User: The target is a YbgC/FadM family acyl-CoA thioesterase from Helicobacter.
Target sequence: MTNYVFYDDTDCGGIVYHSNYITFCERARSYIFFENGIFPHEISSEESRGFVVRSVDSKFFYPLQFADKYEVKSKVLELKHTSLNVRQEIFKIDSINAKNKIESPILSFCATINLAYIDLKTKKPSKIPEHLREILLKYL
Starting minibinder sequence: HRTYRLRLPASPQFADGRELPAEDADGRRRTARVENRFFVVRIPRPVDVRFTYRDRRTGVTHTITIAAINARES

Co-folded model of the target and the binder:
Amino acid sequence: MTNYVFYDDTDCGGIVYHSNYITFCERARSYIFFENGIFPHEISSEESRGFVVRSVDSKFFYPLQFADKYEVKSKVLELKHTSLNVRQEIFKIDSINAKNKIESPILSFCATINLAYIDLKTKKPSKIPEHLREILLKYL
Amino acid sequence: HRTYRLRLPASPQFADGRELPAEDADGRRRTARVENRFFVVRIPRPVDVRFTYRDRRTGVTHTITIAAINARES
Repeated sequence: MTNYVFYDDTDCGGIVYHSNYITFCERARSYIFFENGIFPHEISSEESRGFVVRSVDSKFFYPLQFADKYEVKSKVLELKHTSLNVRQEIFKIDSINAKNKIESPILSFCATINLAYIDLKTKKPSKIPEHLREILLKYL
Repeated sequence: HRTYRLRLPASPQFADGRELPAEDADGRRRTARVENRFFVVRIPRPVDVRFTYRDRRTGVTHTITIAAINARES
């Protein structure tokens, strides 16, 4: 998944807020399902189930700035029955600002993210549906 | 001294003056403090610094490492 850094992602000095790296990672995870034509929730009058983040272990290397172009690379490290760990890395790959041009990708941020599939009403673990599991296995 | 700064979004949880324990890569105890919407950590030399907090709104546990190459001399 690739995108640009917009002003809405930054403080008034053009520096990306910490929480927005997590948002970029979340969008990349959703994009995995969207590219396969899959809605990653179960929603009915009786049930609402989906993935939630439980923990994030992250490392910051270089800040992203307004008008940088970035790529999020995602890899499933471990896929259990009701949970998974995902490794996500954000690279700066280009910039519209000529002063910030680069010749090769720079690692900006990485994270290991623990996700649980849960019943959203009860907050209890729920088994990841096979059709979602099949997609996630492609990213091992 | 070197100063690490990590920009925070607006949140009541991150009131100015709030402190969190941190640890550097040498195993020394440090403090991450909220100053003007940054987590700020001051250290005598450039080493990686790690700290943990729980987002009160979402319940998510964050463990954050700031790489030494982000250190700014102060």
Structures and binding effects here are all computed, not measured, and they may be wrong. The first mutant is p.Asn70Phe, in a loop near the binder's C-terminus. What does Asn70 do beforehand, and how does the mutant fare?

Advisor: In the starting design, the Asn70 side chain hydrogen-bonds to the backbone of the target's Phe60 and Phe61. The mutant is expected to be a weaker binder, so the starting design remains the current lead. Phe70 lies against the target's Phe60, Phe61, Tyr62 and Pro63, but it cannot make the polar side-chain bonds that Asn70 made. That loss probably outweighs the added nonpolar contact. The salt bridge between the binder's Arg50 and the target's Asp57 is also missing from the new model.

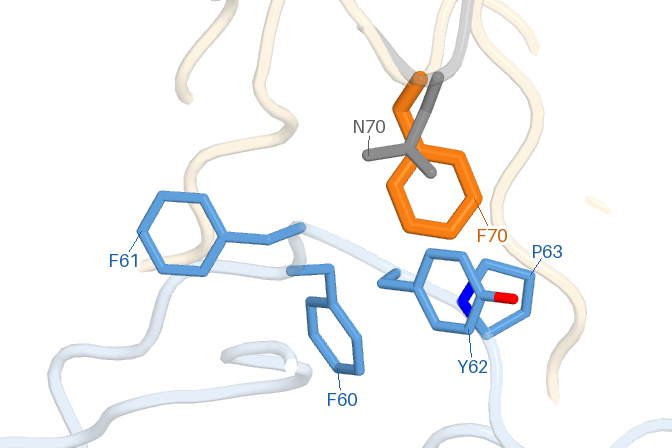
Close-up of p.Asn70Phe with the old side chain in gray, the new one in orange and the target's Phe60, Phe61, Tyr62 and Pro63 in blue. Each close-up shows one of several predicted models, with close polar atoms joined by dashes; only those that persist from model to model count as bonds in the text.

User: Next is p.Arg7His+p.Ala67Leu. What do those two residues touch in the current lead?

Advisor: Arg7, on the binder's first strand, forms a salt bridge with the target's Asp11, touches Tyr17 and pairs through its backbone with His18. Ala67, in a loop after the last strand, pairs by backbone with the target's Phe60 and rests on Phe61. Predicted affinity falls for the double mutant, and neither substitution is kept. His7 keeps the neighbors and the backbone pairing but not the salt bridge, while Leu67 keeps Phe61 and loses the pairing with Phe60. Either loss could contribute, and this mutant cannot separate them.

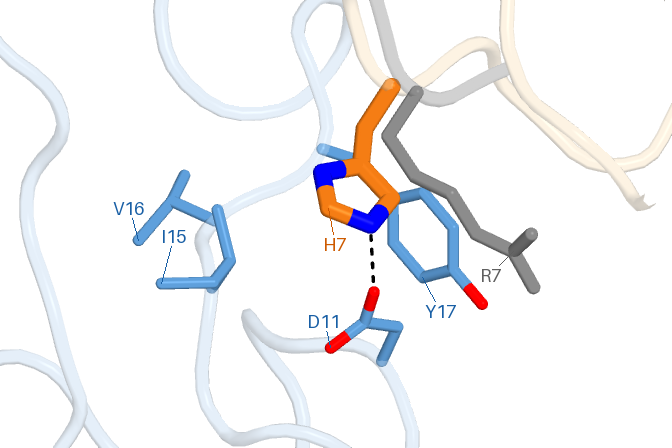
Close-up of p.Arg7His, with the target's Asp11, Ile15, Val16 and Tyr17.

User: What about position 67 alone, with p.Ala67His? Ala67 still has its backbone pairing with Phe60 and its contact with Phe61.

Advisor: By the model, this mutant is less likely to bind than the current lead, which stays as it was. With only one substitution, the drop belongs to His67. Yet His67 keeps both of the contacts Ala67 had, so the local picture does not explain the result. Two contacts elsewhere disappear: the salt bridge from the binder's Asp48 to the target's Lys59, and Ile69 against Tyr62. The larger side chain may fit less comfortably here, but that is only a tentative reading.

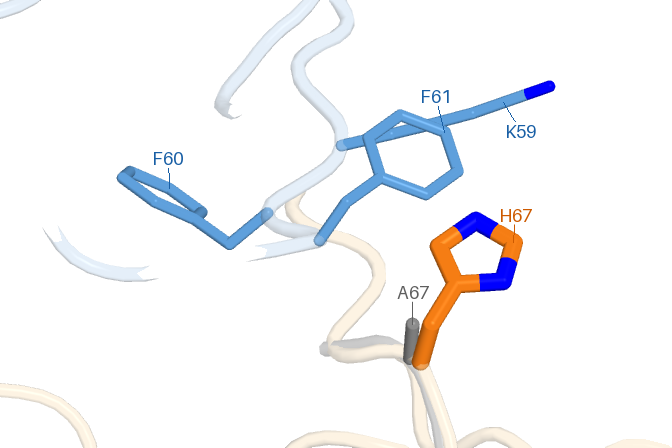
Close-up of p.Ala67His, with the target's Lys59, Phe60 and Phe61.

User: Now p.Arg7Glu+p.Ala67Glu puts an acid at both positions. Arg7 has its salt bridge to Asp11, and Ala67 its backbone pairing with Phe60. What is the outcome?

Advisor: The mutant is expected to be a much weaker binder, and both substitutions are dropped. Glu7 sits near the target's Asp11, so two negative charges face each other where opposite charges had met; repulsion is a likely part of the problem. Glu67 still touches Phe61 but loses the backbone pairing with Phe60. The salt bridges from the binder's Asp48 and Arg50 vanish too, so the blame cannot be assigned to one substitution.

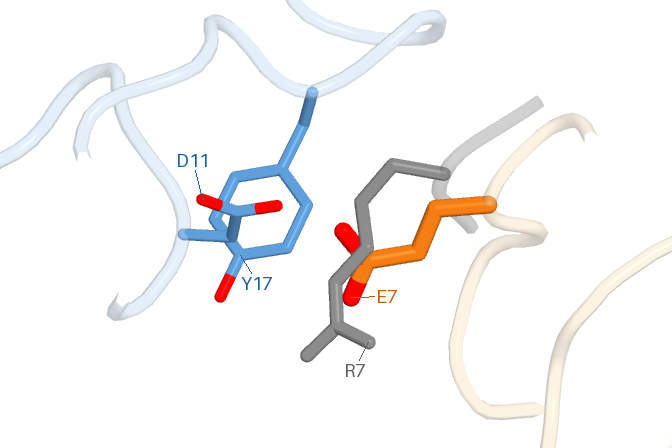
Close-up of p.Arg7Glu, with the target's Asp11 and Tyr17.

User: The next pair is p.Leu20Tyr+p.Pro44Asp, one on the second strand and one in a loop. Do Leu20 and Pro44 touch the target at all?

Advisor: Neither has a lasting contact with it. Predicted affinity rises, and both substitutions are carried forward into a new current lead. Tyr20 and Asp44 do not reach the target either. What changes is elsewhere: the binder's Arg7 gains contact with the target's Ile15, and Phe14 and Phe39 now meet His18, while Leu6 leaves His18 and Ile69 leaves Tyr62. The contacts do not show how two distant substitutions would cause this, or which one matters.

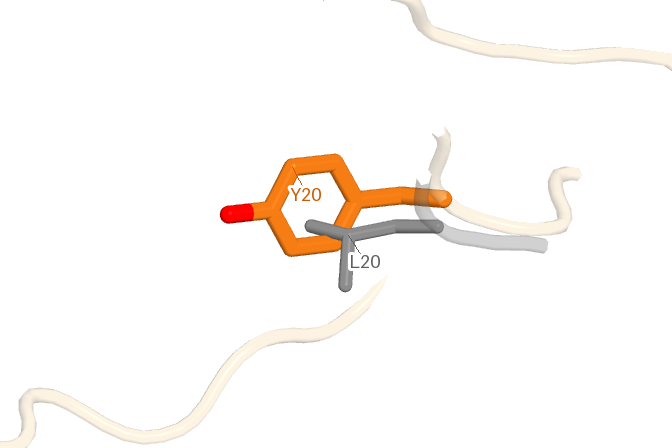
Close-up of p.Leu20Tyr, with no target residue near enough to be drawn.

User: From that lead, consider p.Leu8Ala+p.Ala67Asn. What are the old contacts?

Advisor: Leu8, on the first strand, lies against the target's His18. Ala67 now touches Lys59 as well as Phe61 and pairs by backbone with Phe60. Predicted affinity is far lower for this mutant, so the lead is unchanged. Ala8 no longer reaches the target, whereas Asn67 keeps the pairing and Phe61 but not Lys59. Nearby, Arg7 loses its backbone pairing with His18. The smaller side chain at position 8 offers less nonpolar surface, a plausible contributor, though position 67 changed as well.

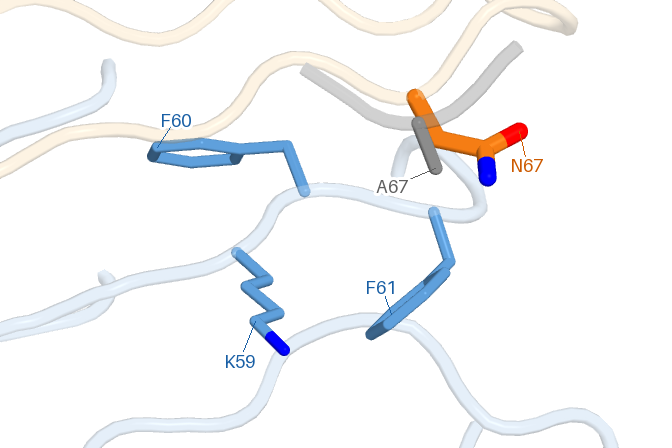
Close-up of p.Ala67Asn, with the target's Lys59, Phe60 and Phe61.

User: Then there is p.Pro9Gly+p.Phe39Met+p.Glu73Ala. In the current lead, Pro9 touches the target's Tyr17, Phe39 touches His18 and Glu73 touches Tyr62. How does the triple mutant do?

Advisor: It is expected to be a weaker binder, and none of the three is kept. Gly9 gains a backbone pairing with His18 but loses Tyr17, and neither Met39 nor Ala73 holds a contact with the target. Arg7 also gives up its salt bridge with Asp11. Losing the aromatic ring at 39 may matter, since it had faced the ring of His18, but three substitutions moved together and none can be singled out.

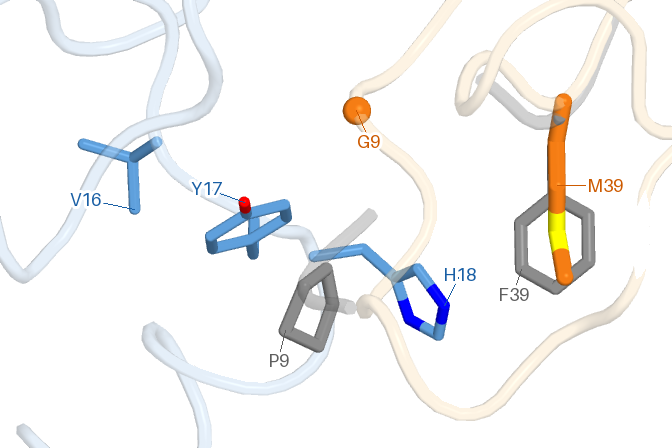
Close-up of p.Pro9Gly and p.Phe39Met, with the old binder laid onto the new pose and the target's Val16, Tyr17 and His18.

User: p.Arg7Lys+p.Thr61Ser makes two milder changes. Arg7 has its salt bridge with Asp11, contacts with Ile15 and Tyr17, and backbone pairing with His18. Thr61, on the last strand, pairs by backbone with the target's Arg54 and Val56. What happens?

Advisor: Predicted affinity is about the same, and the current lead stays in place without either substitution. Lys7 keeps every contact that Arg7 had, including the salt bridge, and Ser61 keeps both backbone pairings. The likely reason is that a positive charge remains at position 7, and that the role of position 61 is played by its backbone.

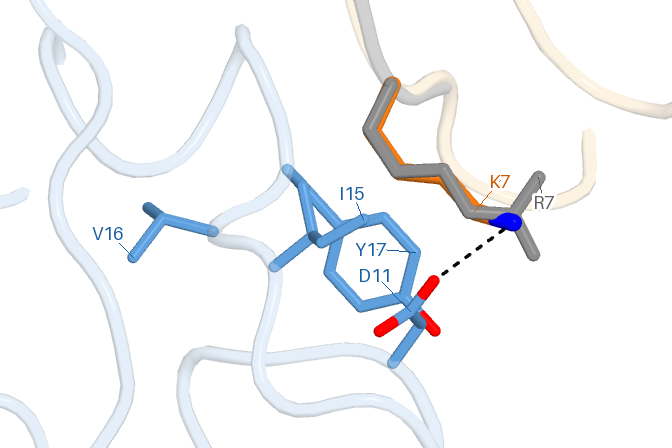
Close-up of p.Arg7Lys, with the target's Asp11, Ile15, Val16 and Tyr17.

User: p.Thr61Ser returns, now as p.Leu6Met+p.Thr61Ser. Leu6, on the first strand, rests on the target's Phe60. What is the prediction?

Advisor: The model makes this mutant much less likely to bind, and the lead stands. Met6 touches both His18 and Phe60, and Ser61 again keeps its backbone pairings. However, the binder's Leu8, Phe14 and Phe39 all lose contact with His18. Since Ser61 was part of a nearly neutral pair before, suspicion falls on Met6: it may take up room at His18 that the other three had shared. That remains an inference, as Met6 was not modelled alone.

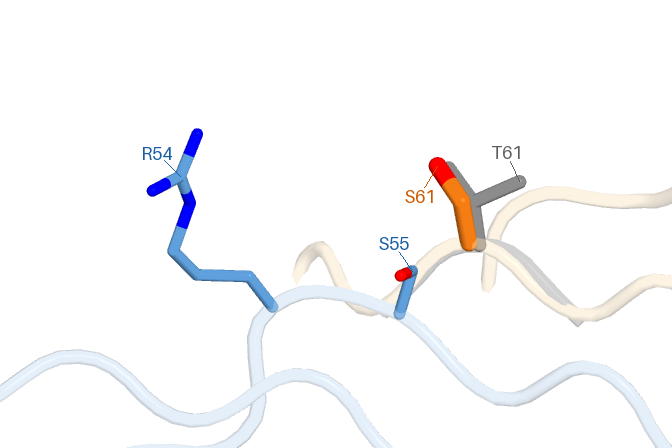
Close-up of p.Thr61Ser, with the target's Arg54 and Ser55.

User: Now p.Thr65Asn+p.Ile69Asn+p.Asn70Ala, all toward the C-terminal end. What do these residues do in the current lead?

Advisor: Thr65, on the last strand, pairs by backbone with the target's Ser58 and Phe60 and touches Lys59. Ile69 lies on Phe61. Asn70 touches Phe61 too, and its side chain hydrogen-bonds to that residue's backbone. Predicted affinity drops steeply, and the lead is unchanged. Asn65 even gains hydrogen bonds, to Asp57 and to the backbone of Ser58, but Asn69 has only a faint contact with Phe61 and Ala70 has lost its hydrogen bond. A polar residue at 69 and a nonpolar one at 70 probably suit their surroundings poorly, although their shares are unknown.

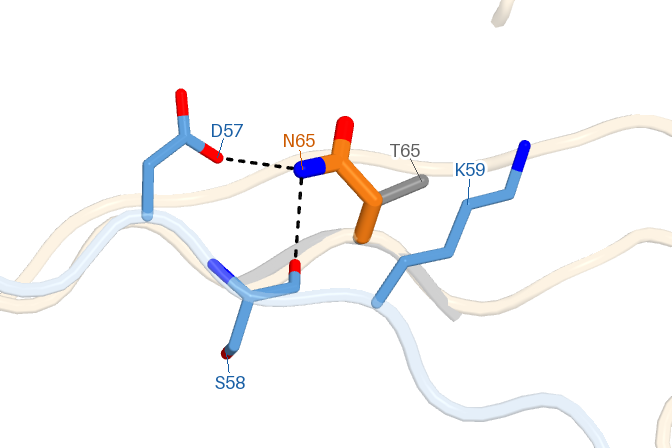
Close-up of p.Thr65Asn, with the target's Asp57, Ser58 and Lys59.

User: Position 69 changes differently in p.Arg42Glu+p.Ile69Pro. Ile69 rests on Phe61, and Arg42, on the fourth strand, has no lasting target contact. How does this one compare?

Advisor: There is little to choose between it and the current lead in predicted affinity, so the lead is retained. Pro69 loses Phe61, and Glu42 touches nothing on the target. The first strand also shifts its contacts: Leu8 gains Phe60, and Pro9 gains Ile15 and a backbone pairing with His18, while Leu6 loses Phe60 and Arg7 loses Asp11 with its salt bridge. These gains and losses may roughly cancel.

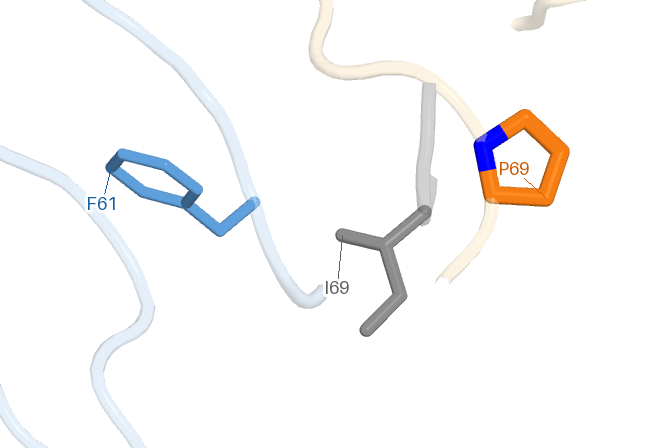
Close-up of p.Ile69Pro, with the target's Phe61.

User: Next, a single substitution on the last strand: p.Val60Asp. Val60 touches the target's Val53 and Ser55. What does an acid do there?

Advisor: The mutant is expected to be a stronger binder, and Asp60 is carried forward in a new current lead. It touches Val53 and Arg54. A negative charge close to the positively charged Arg54 is a reasonable explanation, though the model shows no defined salt bridge. The first strand again has Leu8 on Phe60 and Pro9 on Ile15 and paired with His18, at the cost of Leu6 on Phe60 and Arg7 on Asp11.

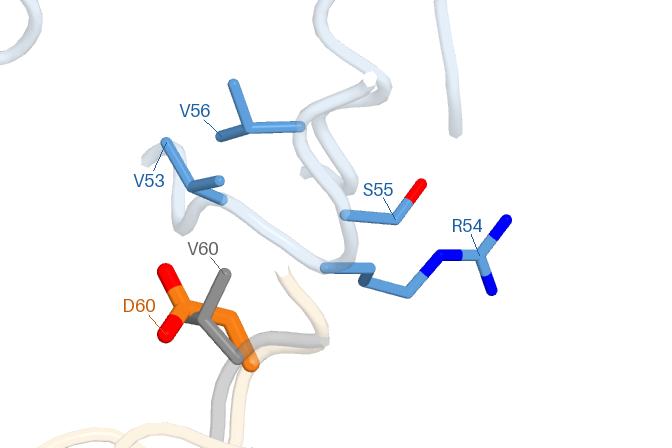
Close-up of p.Val60Asp, with the target's Val53, Arg54, Ser55 and Val56.

User: p.Asp60Val+p.Ile64Leu puts valine back and also changes Ile64, which lies on the target's Phe60 from the same strand. Where does that land?

Advisor: Predicted affinity is much lower, and Asp60 and Ile64 both stay. Val60 returns to Val53 and Ser55, and Leu64 touches His18 as well as Phe60. The first strand goes back to its earlier contacts, with Leu6 and Arg7 engaged and Pro9 unpaired. Removing the acid near Arg54 probably costs something, as the previous comparison suggests, but the contribution of Leu64 is not isolated.

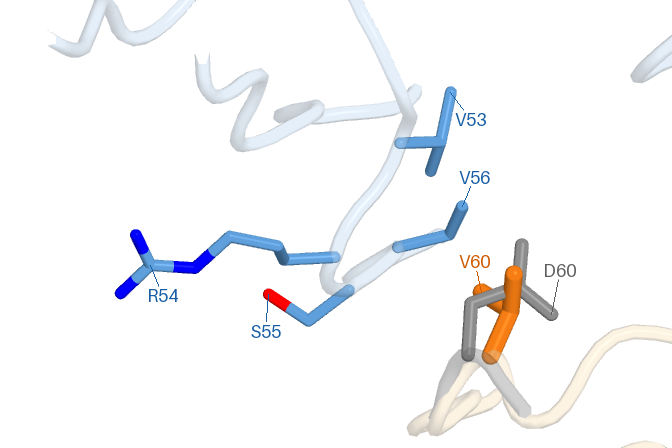
Close-up of p.Asp60Val, with the target's Val53, Arg54, Ser55 and Val56.

User: Then p.Phe14Met+p.Phe38Leu+p.Asp60Glu. Phe14, in a loop, touches His18; Phe38, on the fourth strand, only grazes Asp11; Asp60 touches Val53 and Arg54. What is the result?

Advisor: The triple mutant is more likely to bind, by the model, and all three substitutions enter the new current lead. Met14 keeps the contact with His18, Leu38 has none with the target, and Glu60 keeps Val53 but not direct contact with Arg54. The negative charge at 60 and a nonpolar side chain at 14 are both preserved, which fits the result without explaining the gain. Which substitution brings it is unknown.

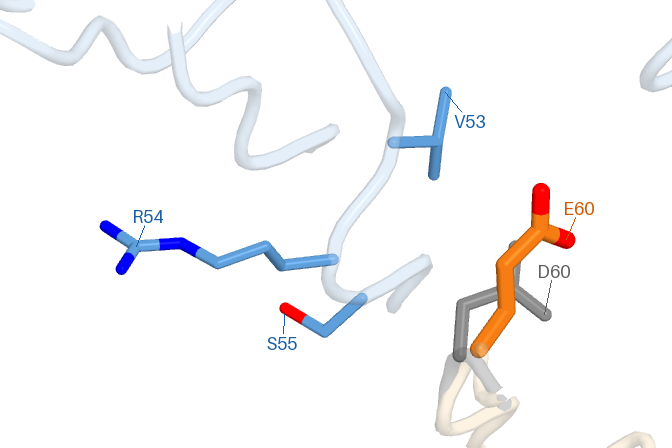
Close-up of p.Asp60Glu, with the target's Val53, Arg54 and Ser55.

User: From there, p.Thr63Val+p.Ala67Gln. Thr63, mid-strand, pairs by backbone with the target's Val56 and Ser58 and touches Asp57. Ala67 pairs with Phe60 and touches Phe61. What follows?

Advisor: Predicted affinity declines, so neither substitution is kept. Val63 preserves all of the old contacts, and Gln67 keeps its own while adding Phe60. The one recorded loss is the salt bridge between the binder's Asp48 and the target's Lys59. Swapping a polar side chain for a nonpolar one beside the charged Asp57 may be unfavorable, but the contacts explain little here.

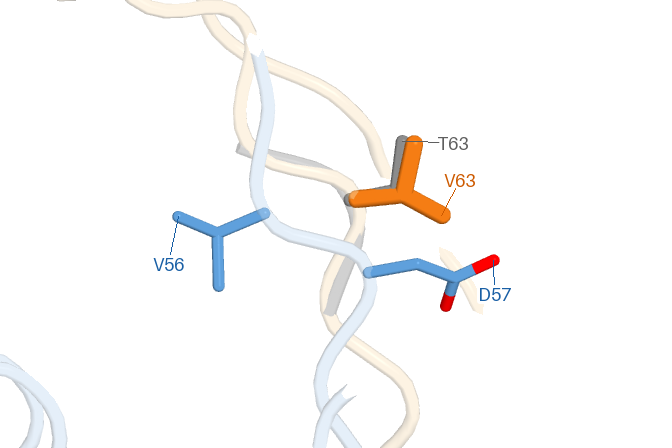
Close-up of p.Thr63Val, with the target's Val56 and Asp57.

User: What about p.Ala10Gly, alone? Ala10 is in the loop after the first strand and makes only slight contact with Tyr17 and His18.

Advisor: This small change is expected to give a far weaker binder, and Ala10 stays. Gly10 loses the slight contact, and around it the backbone hydrogen bond from the binder's Ser11 to His18 disappears, as do the contacts of Met14 and Phe39 with His18. Glycine is more flexible than alanine, so the loop may hold its shape less well.

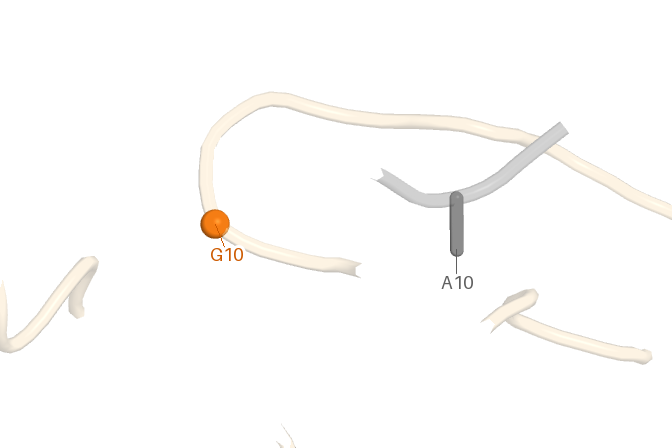
Close-up of p.Ala10Gly, with the old binder laid onto the new pose and no target residue near enough to be drawn.

User: The last is p.Pro12Asn+p.Arg50Leu+p.Thr65Glu. Pro12 touches Tyr17, Arg50 has its salt bridge with Asp57, and Thr65 pairs by backbone with Ser58 and Phe60 beside Lys59. How does it compare?

Advisor: Predicted affinity falls sharply, and the current lead is final. Glu65 does form a new salt bridge with Lys59 and keeps its backbone pairings. Against that, Leu50 cannot replace the salt bridge with Asp57, and Asn12 has only a trace of contact with Tyr17. Losing the charge at 50 is a likely factor, but the three effects are not separated.

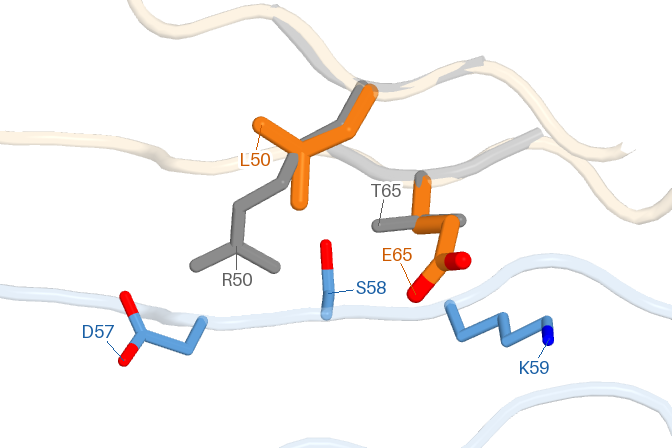
Close-up of p.Thr65Glu and p.Arg50Leu, with the target's Asp57, Ser58 and Lys59.

User: Which design is best overall, and what does it carry?

Advisor: It is the mutant that added Met14, Leu38 and Glu60. Relative to the start it has p.Phe14Met+p.Leu20Tyr+p.Phe38Leu+p.Pro44Asp+p.Val60Glu, and it is expected to be a far stronger binder than the starting design.
Final sequence: HRTYRLRLPASPQMADGREYPAEDADGRRRTARVENRLFVVRIDRPVDVRFTYRDRRTGETHTITIAAINARES

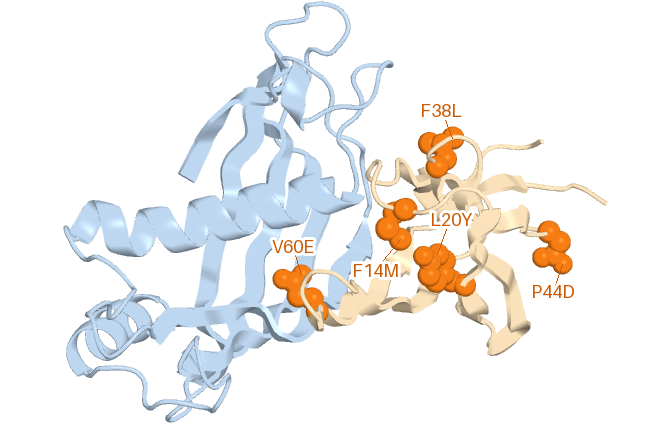
The whole final complex, with the target in pale blue, the binder in pale orange and the side chains that differ from the start as orange spheres.

User: What, then, does this target want from a binder?

Advisor: The predictions favor a last strand, binder residues 61 to 65, that pairs by backbone with the target's Arg54 to Phe60. At its start, position 60 favors an acid over valine; whether Glu beats Asp is not settled. Around the target's His18, nonpolar side chains at 8, 14 and 39 are favored, with Leu rather than Met at 6, though that case comes from a pair. Ala10 is worth keeping, since glycine alone is predicted to be costly.

Charge should complement the target: Arg50 faces Asp57, and Asp48 faces Lys59. Position 7 accepts Arg or Lys, while Glu near Asp11 looks unwise, even though the final model no longer shows Arg7 touching Asp11. Asn70 suits the exposed backbone at Phe60 and Phe61, and phenylalanine there is predicted to be worse. Position 67 favors small Ala: His alone lowers predicted affinity, and Leu, Glu, Asn and Gln all appear only in weaker combinations. Position 69 is less clear, with Pro tolerated in one pair and Asn part of a poor triple.

The broader caution is that an added contact is not enough. Phe70, Met6 and Glu65 each gained some, yet their mutants are all predicted to bind less well.